The binder covers a mostly β-strand surface of B0I18_103170, a UPF0102 protein from Bacteroidota. This surface offers a hydrophobic patch bordered by charged residues, along with an exposed strand edge.

Target sequence: MSKHNELGKNGEILACQFLINKGHTIIATNYRSGHREIDIISLDGAILVFSEIKARSGYQFGFPEEAVHYRKQQHLKEAAMAYLEANDSEQPIRFDVIAILIKAGKAAEIVHFEDAFY

Starting minibinder, 70 residues: MRVYMRESNRPHLAEALRRDIAYLEAYRRRHGPDPEVERRLRNARRGLEGDDAAFKIGIADFFLAPPLPD

Folding the sequences together gives this model.
């Protein structure tokens, strides 16, 4: 695994632990169906939650990156619809973002944006 | 949208907002006035002055806002 994959894996672990501590039940991580990817699928009570993880290291440059952020949102919505169809789910859904700032190999800040887009 | 953050991490998030303000001010100097830049500056500054709602908006802007054109 490359170092980039290891950092993404560490962010996923931290995000899952964070959601569990908030009372979510984790259903799946790194869900893939074809080219569709979902970082975390969880339950927040009756609500099926599809979460994107944004992990960044350092504070040194406050420049916005990820010019394709809105495109990733559309891919997540498509993946969520595929998941719902494949599992015959009629639960209410929500799309969240979990932002993690990593400093010196450990999470310095975790911010949870509930219902971040629709 | 609801924003949840741990209070123990608030000083680090405040530092992120200070850095974002510096970036936005530099951007404004290079490109002139921009309504989106002014909105972001207002929320980040008000957040640092104790407006909790503005603080959360500023943090959301820092993480989620689309890149400003170069």
């Amino acid at each position: 695994m490359s170092k980039h994959n290891e950092l993404g894996k560490n962010g996923e672990i931290l995000a899952c632990q964070f959601l569990i501590n908030k009372g979510h039940t984790i259903i799946a991580t790194n869900y893939r169906s074809g080219h569709r990817e979902i970082d975390i699928i969880s339950l927040d009570g009756a609500i099926l939650v599809f979460s994107e993880i944004k992990a960044r290291s350092g504070y040194q440059f406050g420049f916005p990156e990820e010019a394709v952020h809105y495109r990733k949102q559309q891919h997540l919505k498509e993946a969520a619809m595929a998941y719902l169809e494949a599992n015959d789910s009629e639960q209410p859904i929500r799309f969240d973002v979990i932002a993690i700032l990593i400093k010196a190999g450990k999470a310095a800040e975790i911010v949870h944006f509930e219902d971040a887009f629709y | 949208m609801r924003v949840y953050m741990r209070e123990s991490n608030r000083p680090h998030l405040a530092e992120a907002l200070r850095r974002d303000i510096a970036y936005l001010e530099a951007y404004r100097r290079r490109h002139g006035p921009d309504p989106e830049v002014e909105r972001r500056l207002r929320n980040a500054r008000r957040g640092l002055e104790g407006d909790d709602a503005a603080f959360k908006i500023g943090i959301a802007d820092f993480f989620l806002a689309p890149p400003l054109p170069d």

The binder's short strand pairs with the target through backbone hydrogen bonds to H112 and E114, while its first and third helices lie against the neighboring surface. All structures here are models, and the changes in binding are computed estimates that no experiment has checked. Each step compares one mutation with the reference, the best design up to that point.

## Step 1: R19K

What happens when R19K exchanges arginine for lysine in the binder's first helix?

Prediction: The variant is expected to bind about as well as the reference. R19 only grazes target Y59, and lysine keeps the positive charge but finds no lasting partner. So marginal a contact probably contributes little, and the starting design remains the reference.

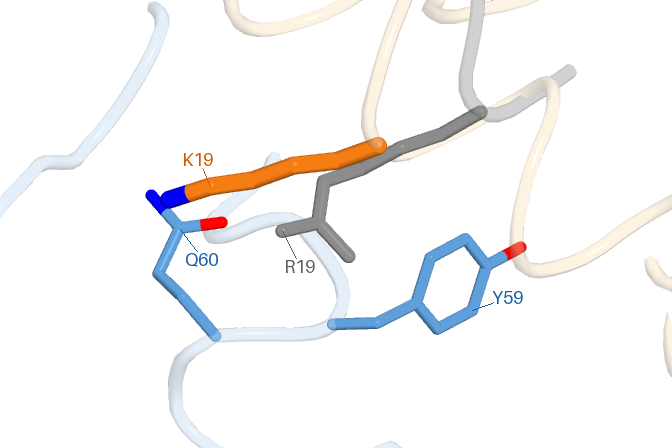
R19K beside target Y59 and Q60, with the old side chain in gray, the new one in orange and target residues in blue. These views use one predicted model apiece and draw its polar contacts as dashes; some don't hold up in repeat predictions, and the text doesn't count them.

## Step 2: E38D

How does E38D, which shortens an acidic side chain in the binder's second helix, affect binding?

Prediction: Essentially no change is expected. Neither glutamate nor aspartate makes sustained contact with the target, and the charge stays the same, so the interface has little to respond to. The reference keeps E38.

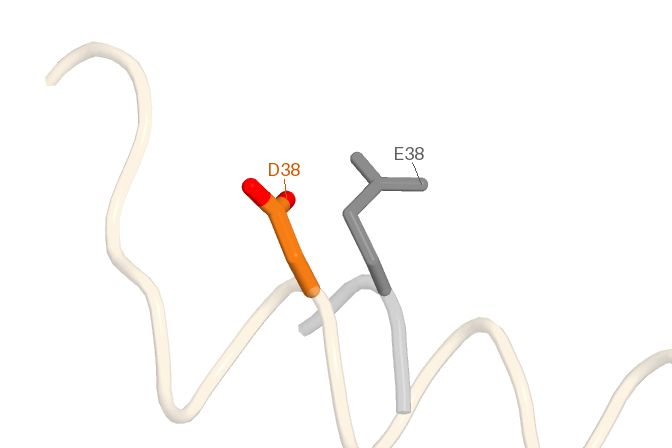
E38D, with no target residue near enough to be shown.

## Step 3: A60R

What does A60R do by placing a long, charged side chain in the binder's third helix?

Prediction: This design is expected to be a weaker binder. A60 rests against the ring of target F113, whereas the arginine variant cannot be placed reliably on the target. A methyl group plausibly fits here where a bulky, charged group does not. Alanine stays.

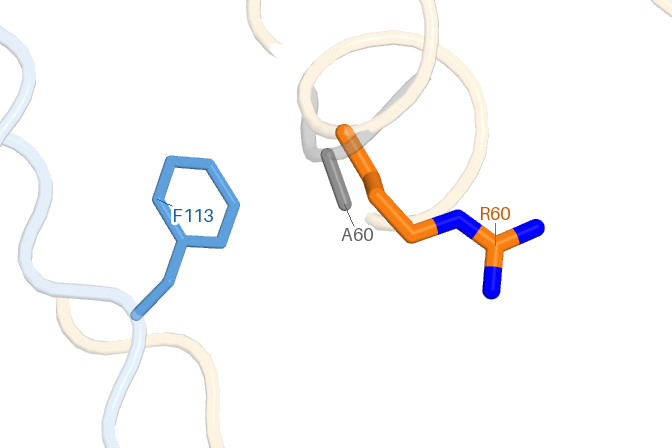
A60R next to target F113.

## Step 4: L13R

How does the binder fare with L13R, a change from leucine to arginine in its first helix?

Prediction: A weaker binder is expected, so leucine is retained. L13 touches target E109 and V111. Arginine could in principle pair with the glutamate, but the modeling gives no dependable arrangement for this complex. The likely cost is the loss of a nonpolar partner for V111.

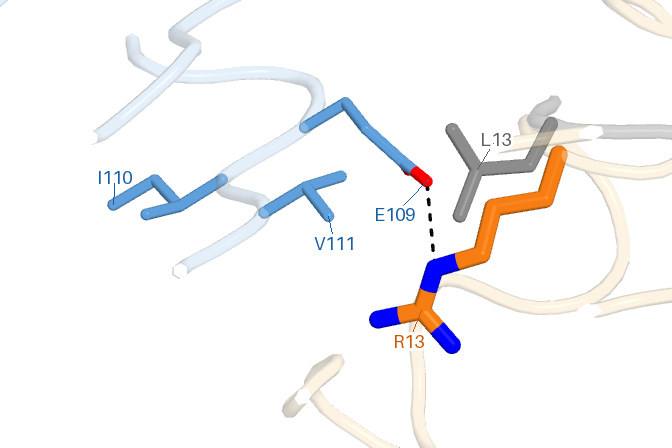
L13R with target E109, I110 and V111.

## Step 5: N9A

What follows when N9A replaces asparagine with alanine early in the binder's first helix?

Prediction: The result is expected to be a much stronger binder, and it becomes the reference. Both side chains lie against target E109. Elsewhere, binder R2 gains contact with target E114, and binder R40 comes near the likewise positive target R56. These contacts do not readily explain so large a gain. Alanine may stabilize the helix, or spare the interface the cost of stripping water from a polar amide.

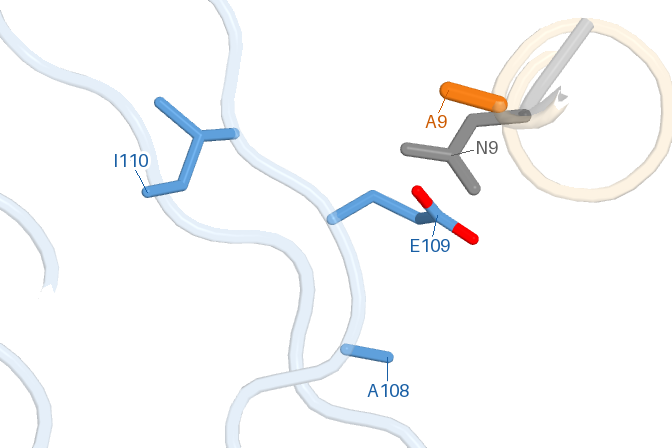
N9A near target A108, E109 and I110.

## Step 6: L13K

With N9A in place, what is the effect of L13K in the same helix?

Prediction: The lysine variant is expected to be a much weaker binder and is set aside. In the reference, L13 leans on target V111, but with lysine the binder's placement becomes uncertain. Both positively charged replacements tried here fare poorly, which suggests that V111 needs a hydrophobic neighbor.

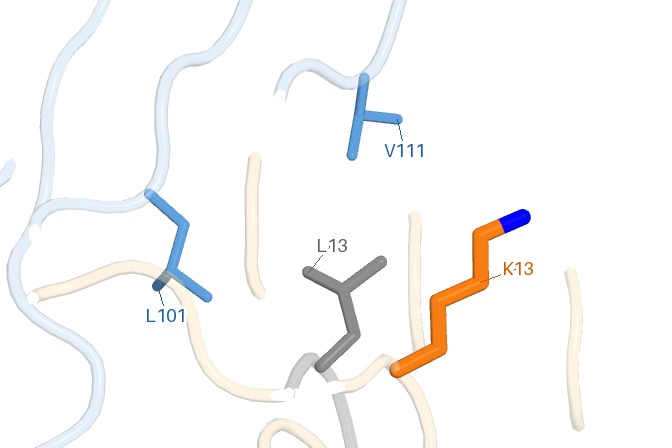
L13K with target L101 and V111, the variant overlaid on the reference's pose.

## Step 7: V3Q

How does the binder's short strand respond to V3Q?

Prediction: This mutation is expected to give a weaker binder. V3 sits against target F113, and the longer glutamine reaches both F113 and V111. Meanwhile, binder R2 loses its packing against target E114, and binder R40 moves away from target R56. Valine favors strand structure and matches a nonpolar surface, which probably matters more than the extra reach of a polar side chain. V3 is kept.

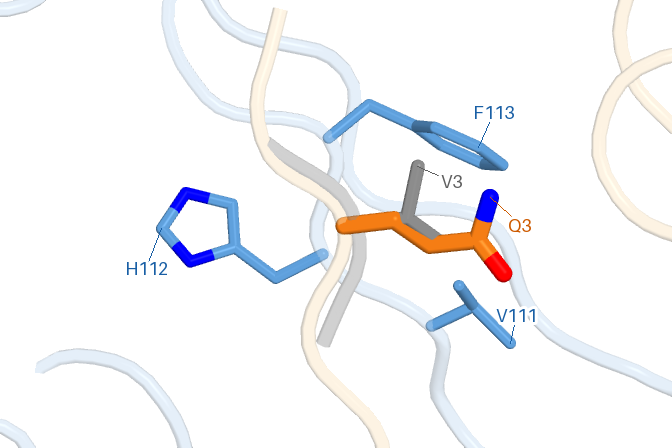
V3Q alongside target V111, H112 and F113.

## Step 8: R19K

What does R19K do in the first helix now that the binder carries N9A?

Prediction: Binding is again expected to stay about level. Here R19 contacts target Y59, and lysine touches both G58 and Y59, while binder R2 no longer nestles against target E114. Either long, basic side chain appears acceptable at position 19, and the reference is unchanged.

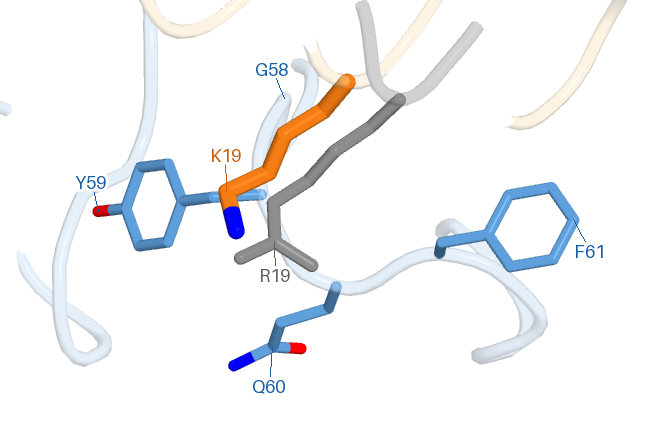
R19K by target G58, Y59, Q60 and F61.

## Step 9: L64E

What comes of L64E, which introduces a negative charge into the binder's third helix?

Prediction: A much weaker binder is the expected result. L64 fits against target K54, V97 and F113, and glutamate retains only K54. Binder F63 also loses target F113, and binder H12 loses its hydrogen bond to target K103. An opposite charge nearby apparently cannot make up for the disrupted hydrophobic cluster, so L64 remains.

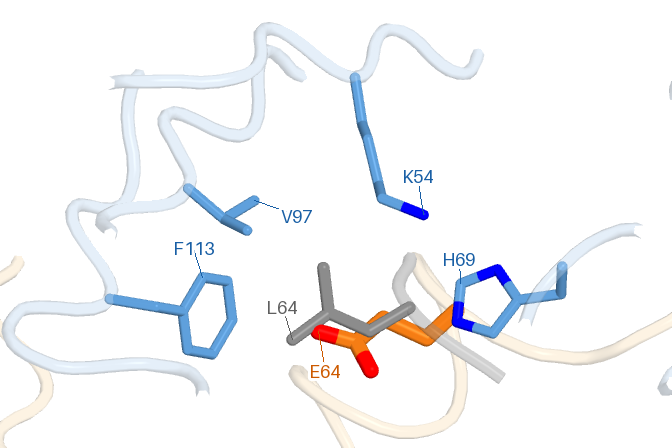
L64E among target K54, H69, V97 and F113.

## Step 10: P66F

How does P66F, an aromatic substitution in the binder's C-terminal loop, turn out?

Prediction: The variant is expected to be a weaker binder. P66 has no regular partner on the target, while phenylalanine reaches target E66, H69 and Y70. However, the hydrogen bond from binder H12 to target K103 disappears. That loss, or the removal of proline's rigidity, may outweigh the added contacts. The mutation is not carried forward.

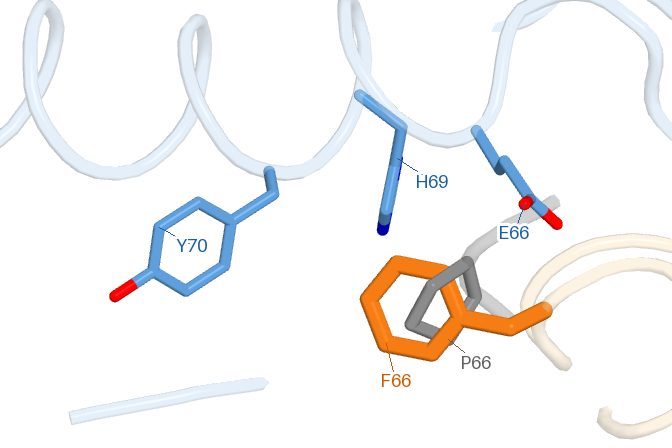
P66F with target E66, H69 and Y70.

## Step 11: D70S

What changes when D70S puts serine at the binder's C-terminus?

Prediction: The two designs are expected to be comparable binders. Neither aspartate nor serine engages the target consistently, so the side-chain charge at this end of the loop seems unimportant to the interface. The reference retains D70.

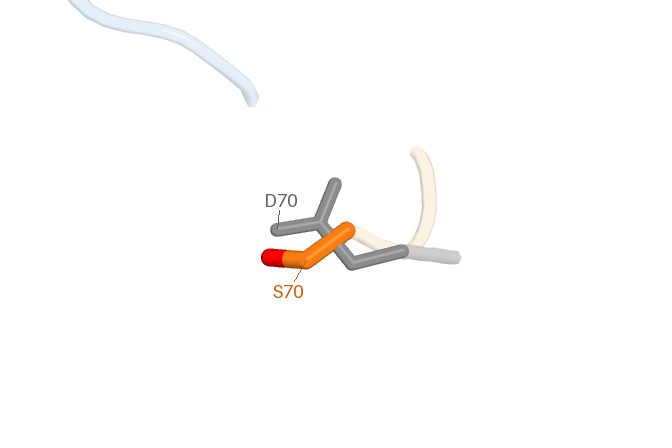
D70S, with the old binder overlaid on the new pose and no target residue close enough to draw.

## Step 12: P67I

What is the effect of P67I, which swaps proline for a branched hydrophobic residue in the same loop?

Prediction: Little difference in binding is expected. P67 just brushes target P64, whereas isoleucine settles against target G62, F63 and P64. At the other end of the binder, R2 loses both its packing and its salt bridge with target E114. The gains and losses may cancel, and proline stays.

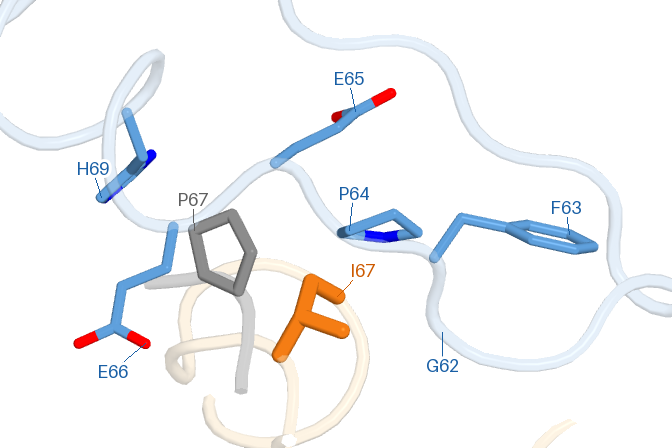
P67I near target G62, F63, P64, E65, E66 and H69.

## Step 13: F62A

How does the design fare when F62A replaces phenylalanine with alanine in the binder's third helix?

Prediction: It is expected to be a much weaker binder. F62 lies against target R56 and L101 and makes a backbone hydrogen bond to R56. With alanine, the binder shifts, and the residue only skims target G62 and A67. Binder M5 loses target V111, binder H12 loses its bond to target K103, and binder R40 moves away from R56. The ring probably helps seat the whole binder, and F62 is retained.

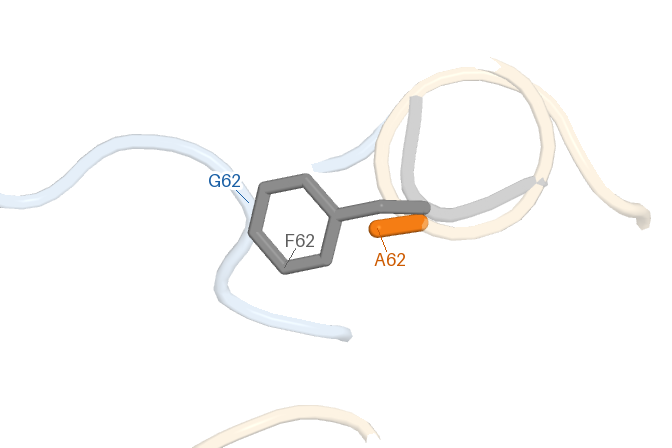
F62A with target G62, the old binder overlaid on the new pose.

## Step 14: M5F

What does M5F do in the loop just after the binder's strand?

Prediction: This variant is expected to be a stronger binder, and M5F joins N9A in the reference. Methionine and phenylalanine both contact target V111, while binder H12 gives up a hydrogen bond to target E109. The contacts alone do not account for the gain. A rigid ring may cover this nonpolar spot more effectively than flexible methionine.

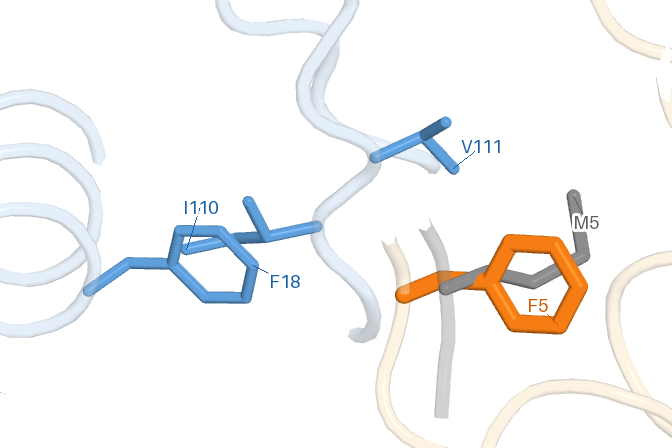
M5F beside target F18, I110 and V111.

## Step 15: D20E

What happens when D20E lengthens an acidic side chain in the binder's first helix?

Prediction: A binder of similar strength is expected. Aspartate and glutamate each form a salt bridge with target R56, suggesting that this charge pair can accommodate either length. D20 remains in the reference.

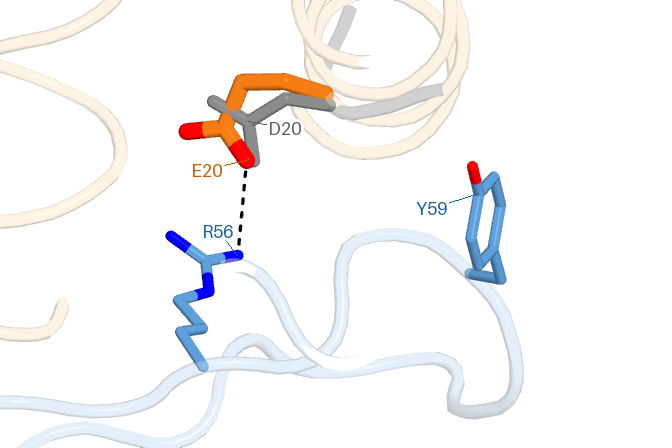
D20E with target R56 and Y59.

## Step 16: M1Y

How does M1Y, an aromatic substitution at the binder's N-terminus, affect the design?

Prediction: Tyrosine is expected to make it a weaker binder. M1 spans target F113, D115 and A116, but tyrosine touches only F113. Binder H12 regains its hydrogen bond to target E109, apparently without offsetting the loss. Flexible methionine may follow this surface better than a stiff ring, and it is kept.

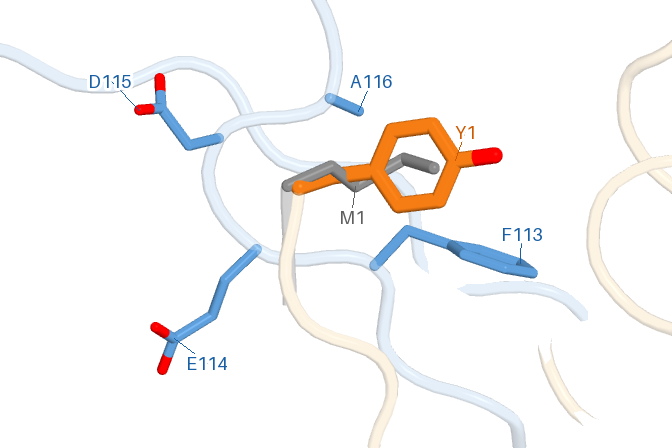
M1Y next to target F113, E114, D115 and A116.

## What does this target want from a binder?

The best design overall is N9A+M5F, which is expected to be a much stronger binder than the start and has a confidently modeled interface.

Final sequence: MRVYFRESARPHLAEALRRDIAYLEAYRRRHGPDPEVERRLRNARRGLEGDDAAFKIGIADFFLAPPLPD

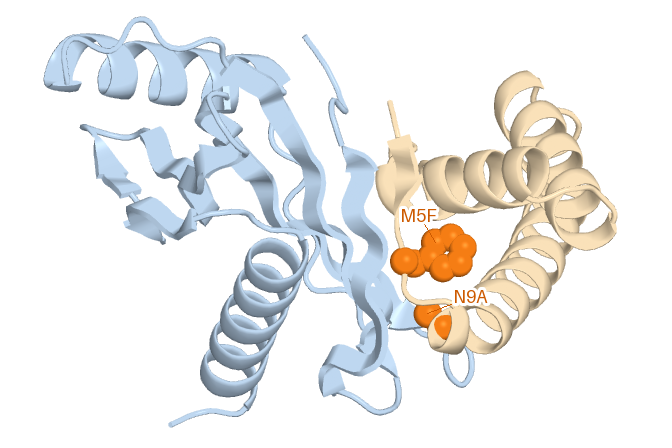
The whole final complex, with the target in pale blue, the binder in pale orange and the side chains of N9A+M5F as orange spheres.

The predictions favor a binder that pairs with the target's strand edge, through the backbones of R2 and Y4, and covers the adjoining patch with nonpolar side chains. Binder F5, L13 and I59 meet target V111, while binder M1, V3, A60 and L64 surround target F113. Binder F63 touches both, and F62 rests on target R56 and L101. At the border, binder H12 hydrogen-bonds to target K103, and either acidic residue at position 20 pairs with target R56.

Among the side chains compared, the models prefer alanine at binder positions 9 and 60, phenylalanine at 5 and 62, leucine at 13 and 64, valine at 3 and methionine at 1. They disfavor charged or polar replacements facing the hydrophobic patch, removal of the F62 ring, and tyrosine at the N-terminus. Positions 19, 38 and 70 tolerate the changes tried, and extra contacts from positions 66 and 67 bring no predicted advantage when interactions elsewhere are lost.